Q: What is the target?

A: It is bacterial 6-carboxy-5,6,7,8-tetrahydropterin synthase, and the binder is a 93-residue minibinder. All structures and binding outcomes here come from computer prediction, not measurement.

Q: These are the starting sequences.

Target: MIIYQHFTFDAAHFLPHVPEGHKCRNLHGHTYHLTLYITGDVLEQEGWILDFSDLKAIVAPVIGMLDHTLLNNIEGLENPTAELLATWIWKKVKPLLPGLKKIELKETPSSGVIYEGE

Binder: MSLRELAEEVIERLAEEANFVLVAEGDRRVLIGLQTSERGARMVSVEDRGRMYVVSANEFEGRESKPPAFYDPSSIEEAAERAVRVAKEFARQ

Here is the predicted structure of the unmutated complex.
């Protein structure tokens, strides 16, 4: 059994290691769409893996670190590609939600990263 | 006036002073920004909260950020004028 929860955040960034003249070297941003996939045992009394309200409350501080920020300003995100941002999010969330199985981080409706904690 | 049009107006009115760009556009908010260094930016956001708007002003440099400033205009027109005023102050620094 896998449950999921969707989050969004708006953040600015630039990619300092792309070739000069590349447009991503300049300030730009996205509305990021983050989906967390959590597994666990369905609890006999409640009938859920965990309460979605608790899940949202646990993750909210991590979203708050990213929303309305310049990602390059955050320790560990000096080169904030989608792949490295996904890894950073995993490292912040996994200790708080040990059942975290996968994350999906989309920069656009059609493109993103799937990361499974390897 | 939509929030997208507000953002475009701010960018256009500041075009001879600074190169602000649209960073993100959501259903009820927009974020525009000015890169100030390899590790710095100044950002203005406008959010429609139904009964009012919130304009925020944020500054980032390296690992440092200043406390954000917030303004609560009562109309989209007042929000646009506030956003332009903030953006002009950011352009002058």

Where is the site?

A: The binder's strands lie against target strand residues D10, A12 and G29, and the loops bearing F14, L27 and H68 to L70. A binder loop reaches target N73, E75 and E78.

Q: Each candidate edits the binder and is compared with the running best, initially the starting design. What is the verdict on L31->N/E64->Y: a help, a hindrance or neither?

A: A large predicted hindrance, with no reliable pose. Binder L31, on the second strand, packs against target D10, while loop residue E64 only grazes target N73. A shorter, polar asparagine may give up useful packing, but either edit could be responsible.

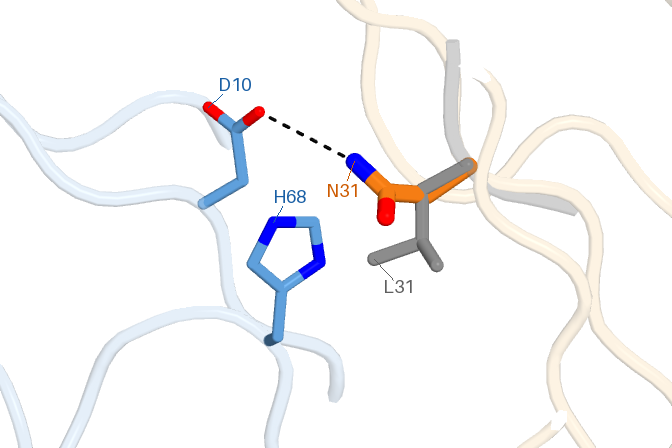
L31->N near target D10 and H68, with the old side chain gray, the new one orange and target residues blue. Each close-up shows one of several predicted models, with close polar atoms joined by dashes; the text counts only contacts that most of the models share.

Q: Might Q35->F be expected to bind more poorly?

A: Yes, much poorer binding is expected, and the pose is uncertain. Binder Q35, on the second strand, rests against target F14 and L27 and hydrogen-bonds to the L27 backbone. Phenylalanine cannot make that bond and may be too bulky.

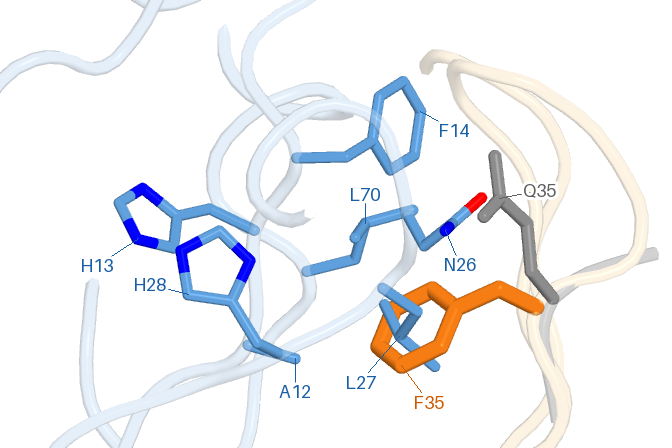
Q35->F laid onto the earlier pose, near target F14, L27 and L70.

Q: Does F60->M favour binding or disfavour it?

A: The prediction disfavours it and settles on no clear pose. Binder F60, on the fourth strand, covers target T69, L70 and N73. Flexible methionine may offer less packing than the ring, with no strong polar contact to compensate.

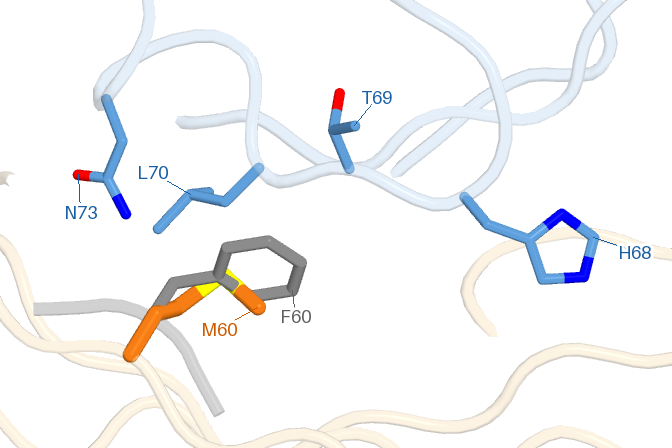
F60->M beside target T69, L70 and N73.

Q: Does M43->F raise, lower or preserve binding?

A: It lowers predicted binding, again without a dependable pose. Binder M43, on the third strand, lies against target A12 and T69. A rigid ring may fit poorly where methionine can bend.

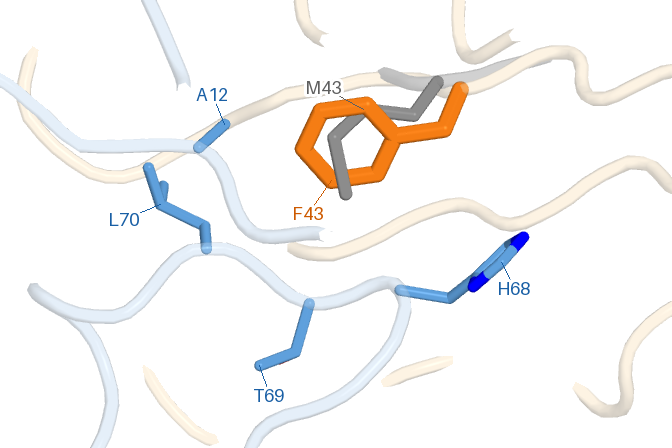
M43->F near target A12, T69 and L70.

Q: Is G33->K/E64->H predicted to strengthen or weaken binding?

A: To weaken it greatly, leaving the pose in doubt. Binder G33, on the second strand, just brushes target L27, so a long, charged lysine may lack room. The E64 edit could also contribute.

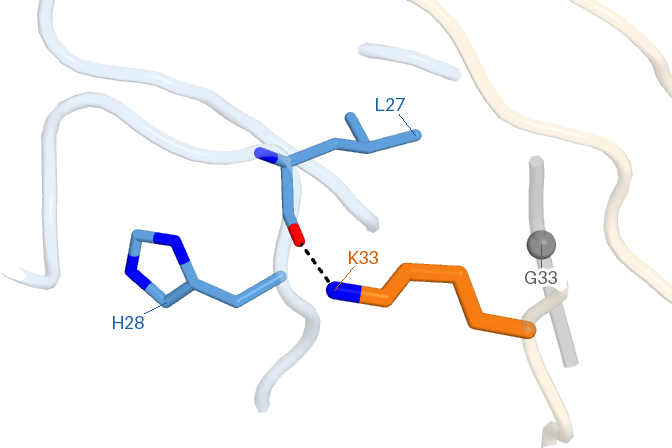
G33->K near target L27 and H28.

Q: Is N58->H bad news for binding?

A: No, good news: predicted binding rises. Binder N58, on the fourth strand, has no lasting contact with the target, whereas histidine packs against target H68. The ring probably supplies surface that asparagine lacks. This becomes the running best.

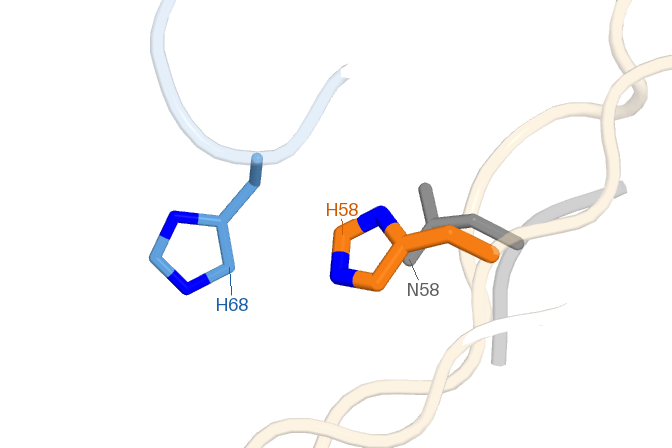
N58->H beside target H68.

Q: Is E38->R/G40->V/A41->V a help, a hindrance or neither?

A: A predicted hindrance. Binder loop residue E38 skims target F14, and arginine here brings positive charge near target R25, suggesting repulsion. On the third strand, binder V40 loses glycine's faint contact with target L70, while V41 touches target L27 and L70 as alanine does. No edit can be blamed alone.

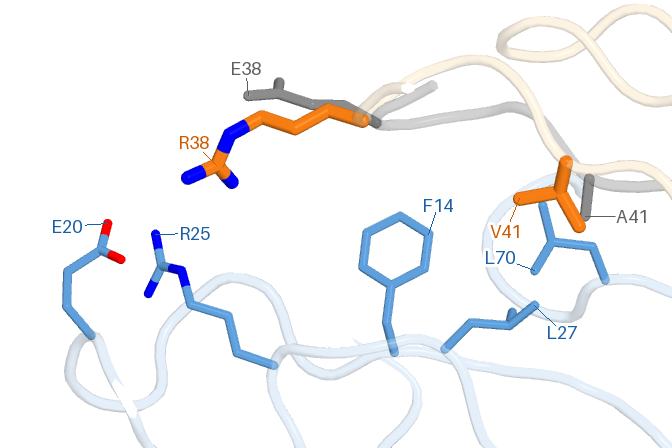
A41->V/E38->R near target F14, R25, L27 and L70.

Q: Might E61->H be expected to bind more poorly?

A: No; binding should be similar. Either side chain at this fourth-strand position only grazes target N73. Binder R63 loses its salt bridge to target E78 at little apparent cost. The edit is not kept.

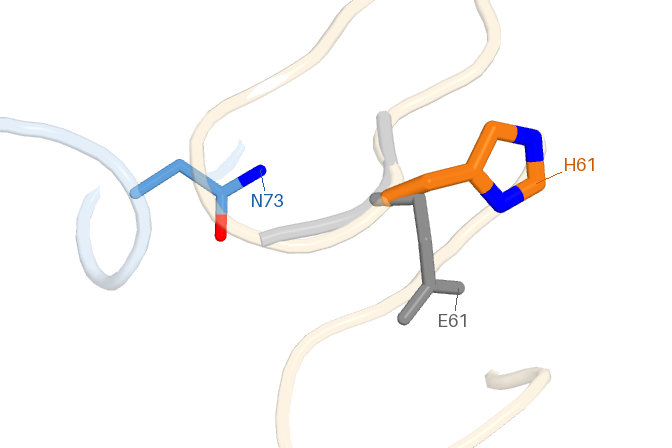
E61->H near target N73.

Q: Does A41->M favour binding or disfavour it?

A: Neither, the prediction suggests. Methionine keeps target L27 and trades L70 for A12. Binder V23 gains a backbone hydrogen bond with target G29, and binder R39 gains one with target N73, along with packing. However, binder Q35 loses its bond to target L27, and binder M43 leaves target A12 and T69. Gains and losses seem to cancel, and alanine stays.

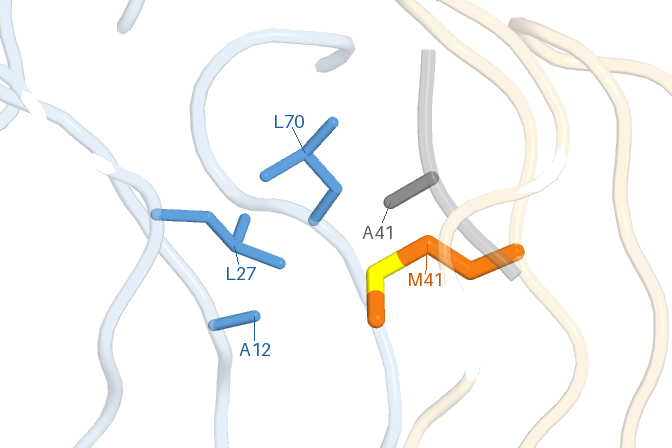
A41->M among target A12, L27 and L70.

Q: Does L31->K raise, lower or preserve binding?

A: It lowers predicted binding sharply, and no trustworthy pose emerges. In the running best, binder L31 packs against target H68. Although target D10 offers an opposite charge nearby, lysine seems a poor substitute. Together with the earlier asparagine, this suggests a need for nonpolar packing.

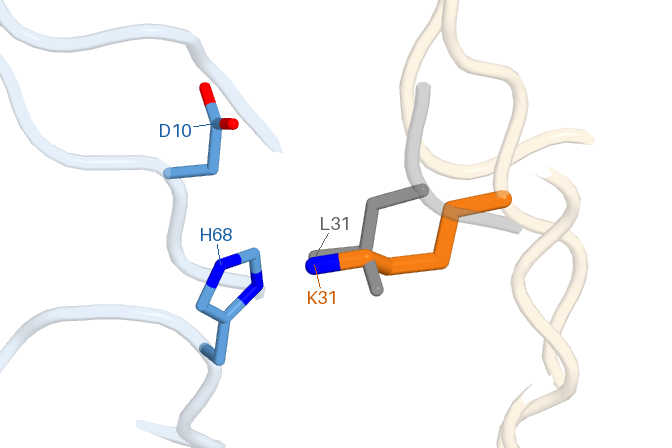
L31->K near target D10 and H68.

Q: Is E38->Q/G62->D predicted to strengthen or weaken binding?

A: To strengthen it. Binder Q38 sheds a charge and still skims target F14. In another binder loop, G62 has a backbone hydrogen bond to target N73; D62 hardly touches that residue, but the backbone of neighbouring R63 takes up the bond. This exchange does not clearly explain the gain or show which edit matters. Both enter the running best.

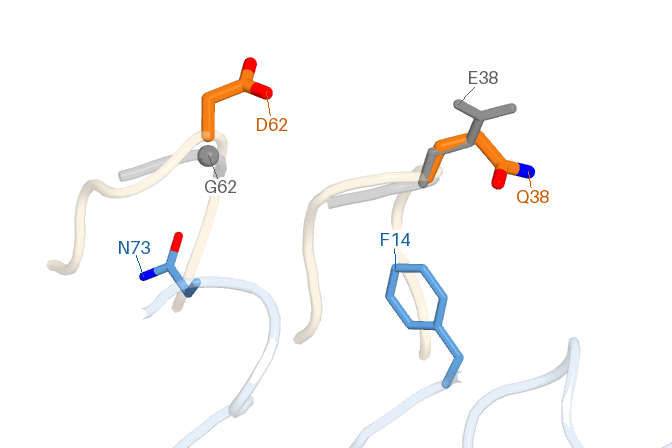
G62->D/E38->Q near target F14 and N73.

Q: Is V23->M/R29->H bad news for binding?

A: Yes, predicted binding suffers badly. On the first strand, binder V23 packs against target A12 and G29. Methionine keeps G29 and the backbone bond with target H30, but leaves A12 for L27 and H28. On the second strand, binder H29 replaces arginine's salt bridge to target D10 with a hydrogen bond. Binder A41 also loses target L70, while R63 gains packing on target E78. Altered fit, the lost charge pairing or both may be responsible.

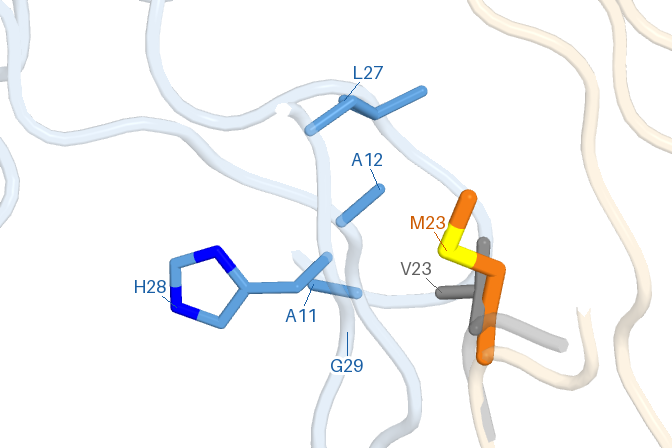
V23->M near target A12, L27, H28 and G29.

Q: What is the verdict on L14->A/R39->F/F60->Q?

A: A predicted help. Binder Q60 retains the ring's packing on target T69, L70 and N73 and adds a hydrogen bond to the L70 backbone, which methionine's side chain could hardly offer. That is a plausible cause, though not an isolated one. Binder position 14, in the first helix, has no steady target contact either way, and loop position 39 stays marginal.

Elsewhere, binder V23 gains target A11, binder L31 gains target H68, and binder Q35 moves onto target L70. Both Q35 and A41 let go of target L27. All three edits join the running best.

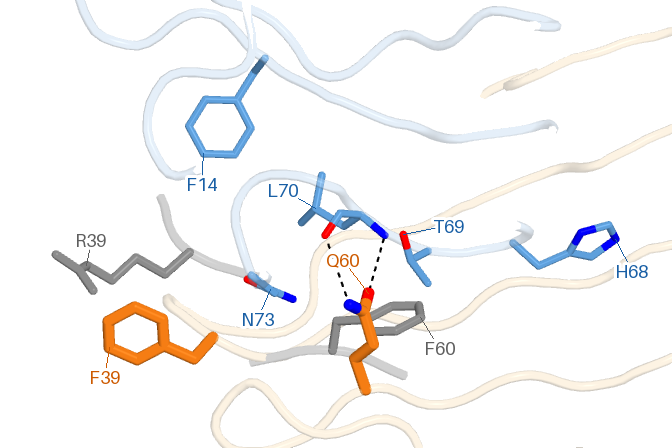
F60->Q/R39->F near target T69, L70 and N73.

Q: Might R28->D be expected to bind more poorly?

A: No; it should bind better. Neither residue at this binder loop position makes steady contact with the target, so the contacts do not explain the gain. The charge reversal is carried into the running best.

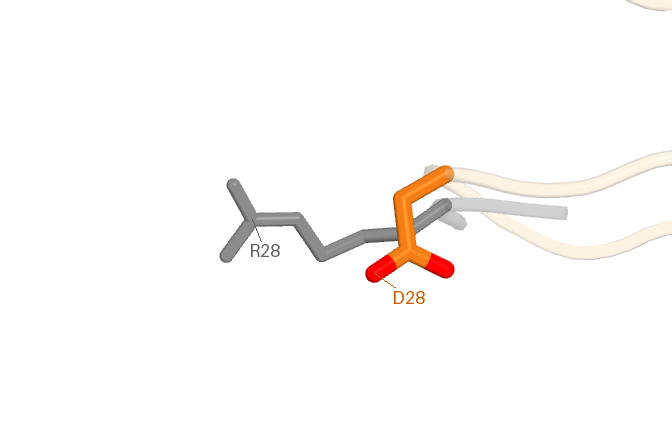
R28->D, with no target residue close enough to be drawn.

Q: Does L34->I/Q38->D/Q60->R favour binding or disfavour it?

A: The prediction strongly disfavours it, and the pose shifts. Binder position 34, on the second strand, still only brushes target L27. Binder D38 gains a salt bridge to target R25, but R60 abandons target T69 and L70, packing against N72 and bonding to its backbone. Binder V23 trades target A11 for L27, A24 loses target D10, and R29 loses its bond to target T31. The new contacts may draw the binder out of place, though no edit is singled out.

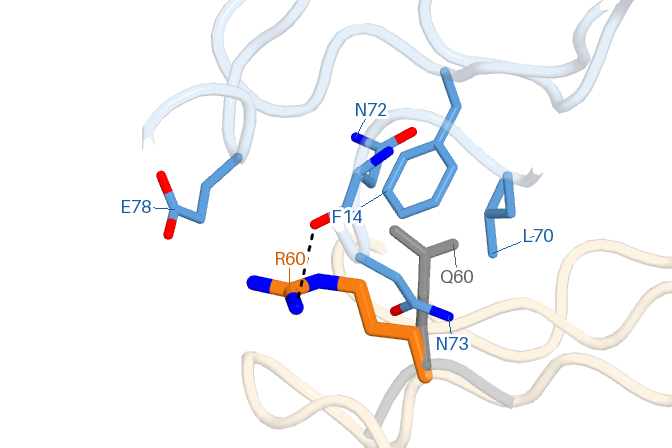
Q60->R near target L70, N72 and N73, with the old binder laid onto the new pose.

Q: Does A24->L raise, lower or preserve binding?

A: It lowers predicted binding greatly. Binder A24, on the first strand, sits against target D10. Leucine keeps that contact and reaches target H30, but binder V23 moves from target A11 to L27 and H28, and binder L31 loses target D10 and H68. The added bulk probably disturbs how the strands sit.

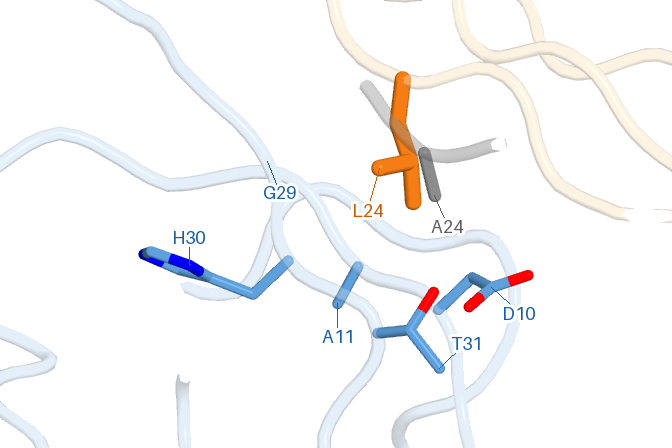
A24->L near target D10, H30 and T31.

Q: Which design is best overall?

A: The candidate that adds R28->D, carrying L14->A/R28->D/E38->Q/R39->F/N58->H/F60->Q/G62->D in all. It is predicted to bind far better than the start, with a confidently modelled interface.

Its sequence: MSLRELAEEVIERAAEEANFVLVAEGDDRVLIGLQTSQFGARMVSVEDRGRMYVVSAHEQEDRESKPPAFYDPSSIEEAAERAVRVAKEFARQ

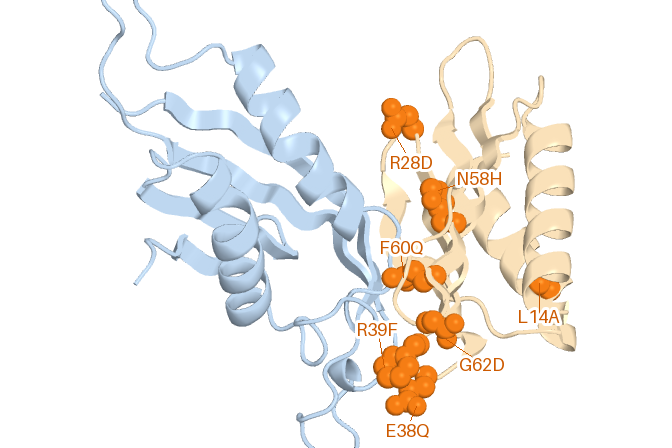
The whole final complex, with the target pale blue, the binder pale orange and side chains that differ from the start as orange spheres.

Q: What does this target want from a binder?

A: Near target D10 to A12, the predictions favour compact side chains, binder V23 and A24, with nonpolar L31 packing on target D10 and H68. Binder R29 supplies a salt bridge to target D10 and a hydrogen bond to T31, though its value is not tested alone.

Around target H68 to L70, they favour a ring at binder 58, flexible methionine at 43, and glutamines at 35 and 60, the latter both packing and bonding to the target backbone. Binder A41 touches target L70, and methionine is tolerated in its place. Binder V21 covers target L27, S45 bonds to target H68, and R63 pairs with target E78, a bridge that appears dispensable. They also favour aspartate at binder 28, for reasons unknown.

They argue against bulk at binder 24, phenylalanine at 35 or 43, lysine at 31 and methionine at 60. Lysine at 33, arginine at 60, and arginine or aspartate at 38 are suspect too, but appear only alongside other edits.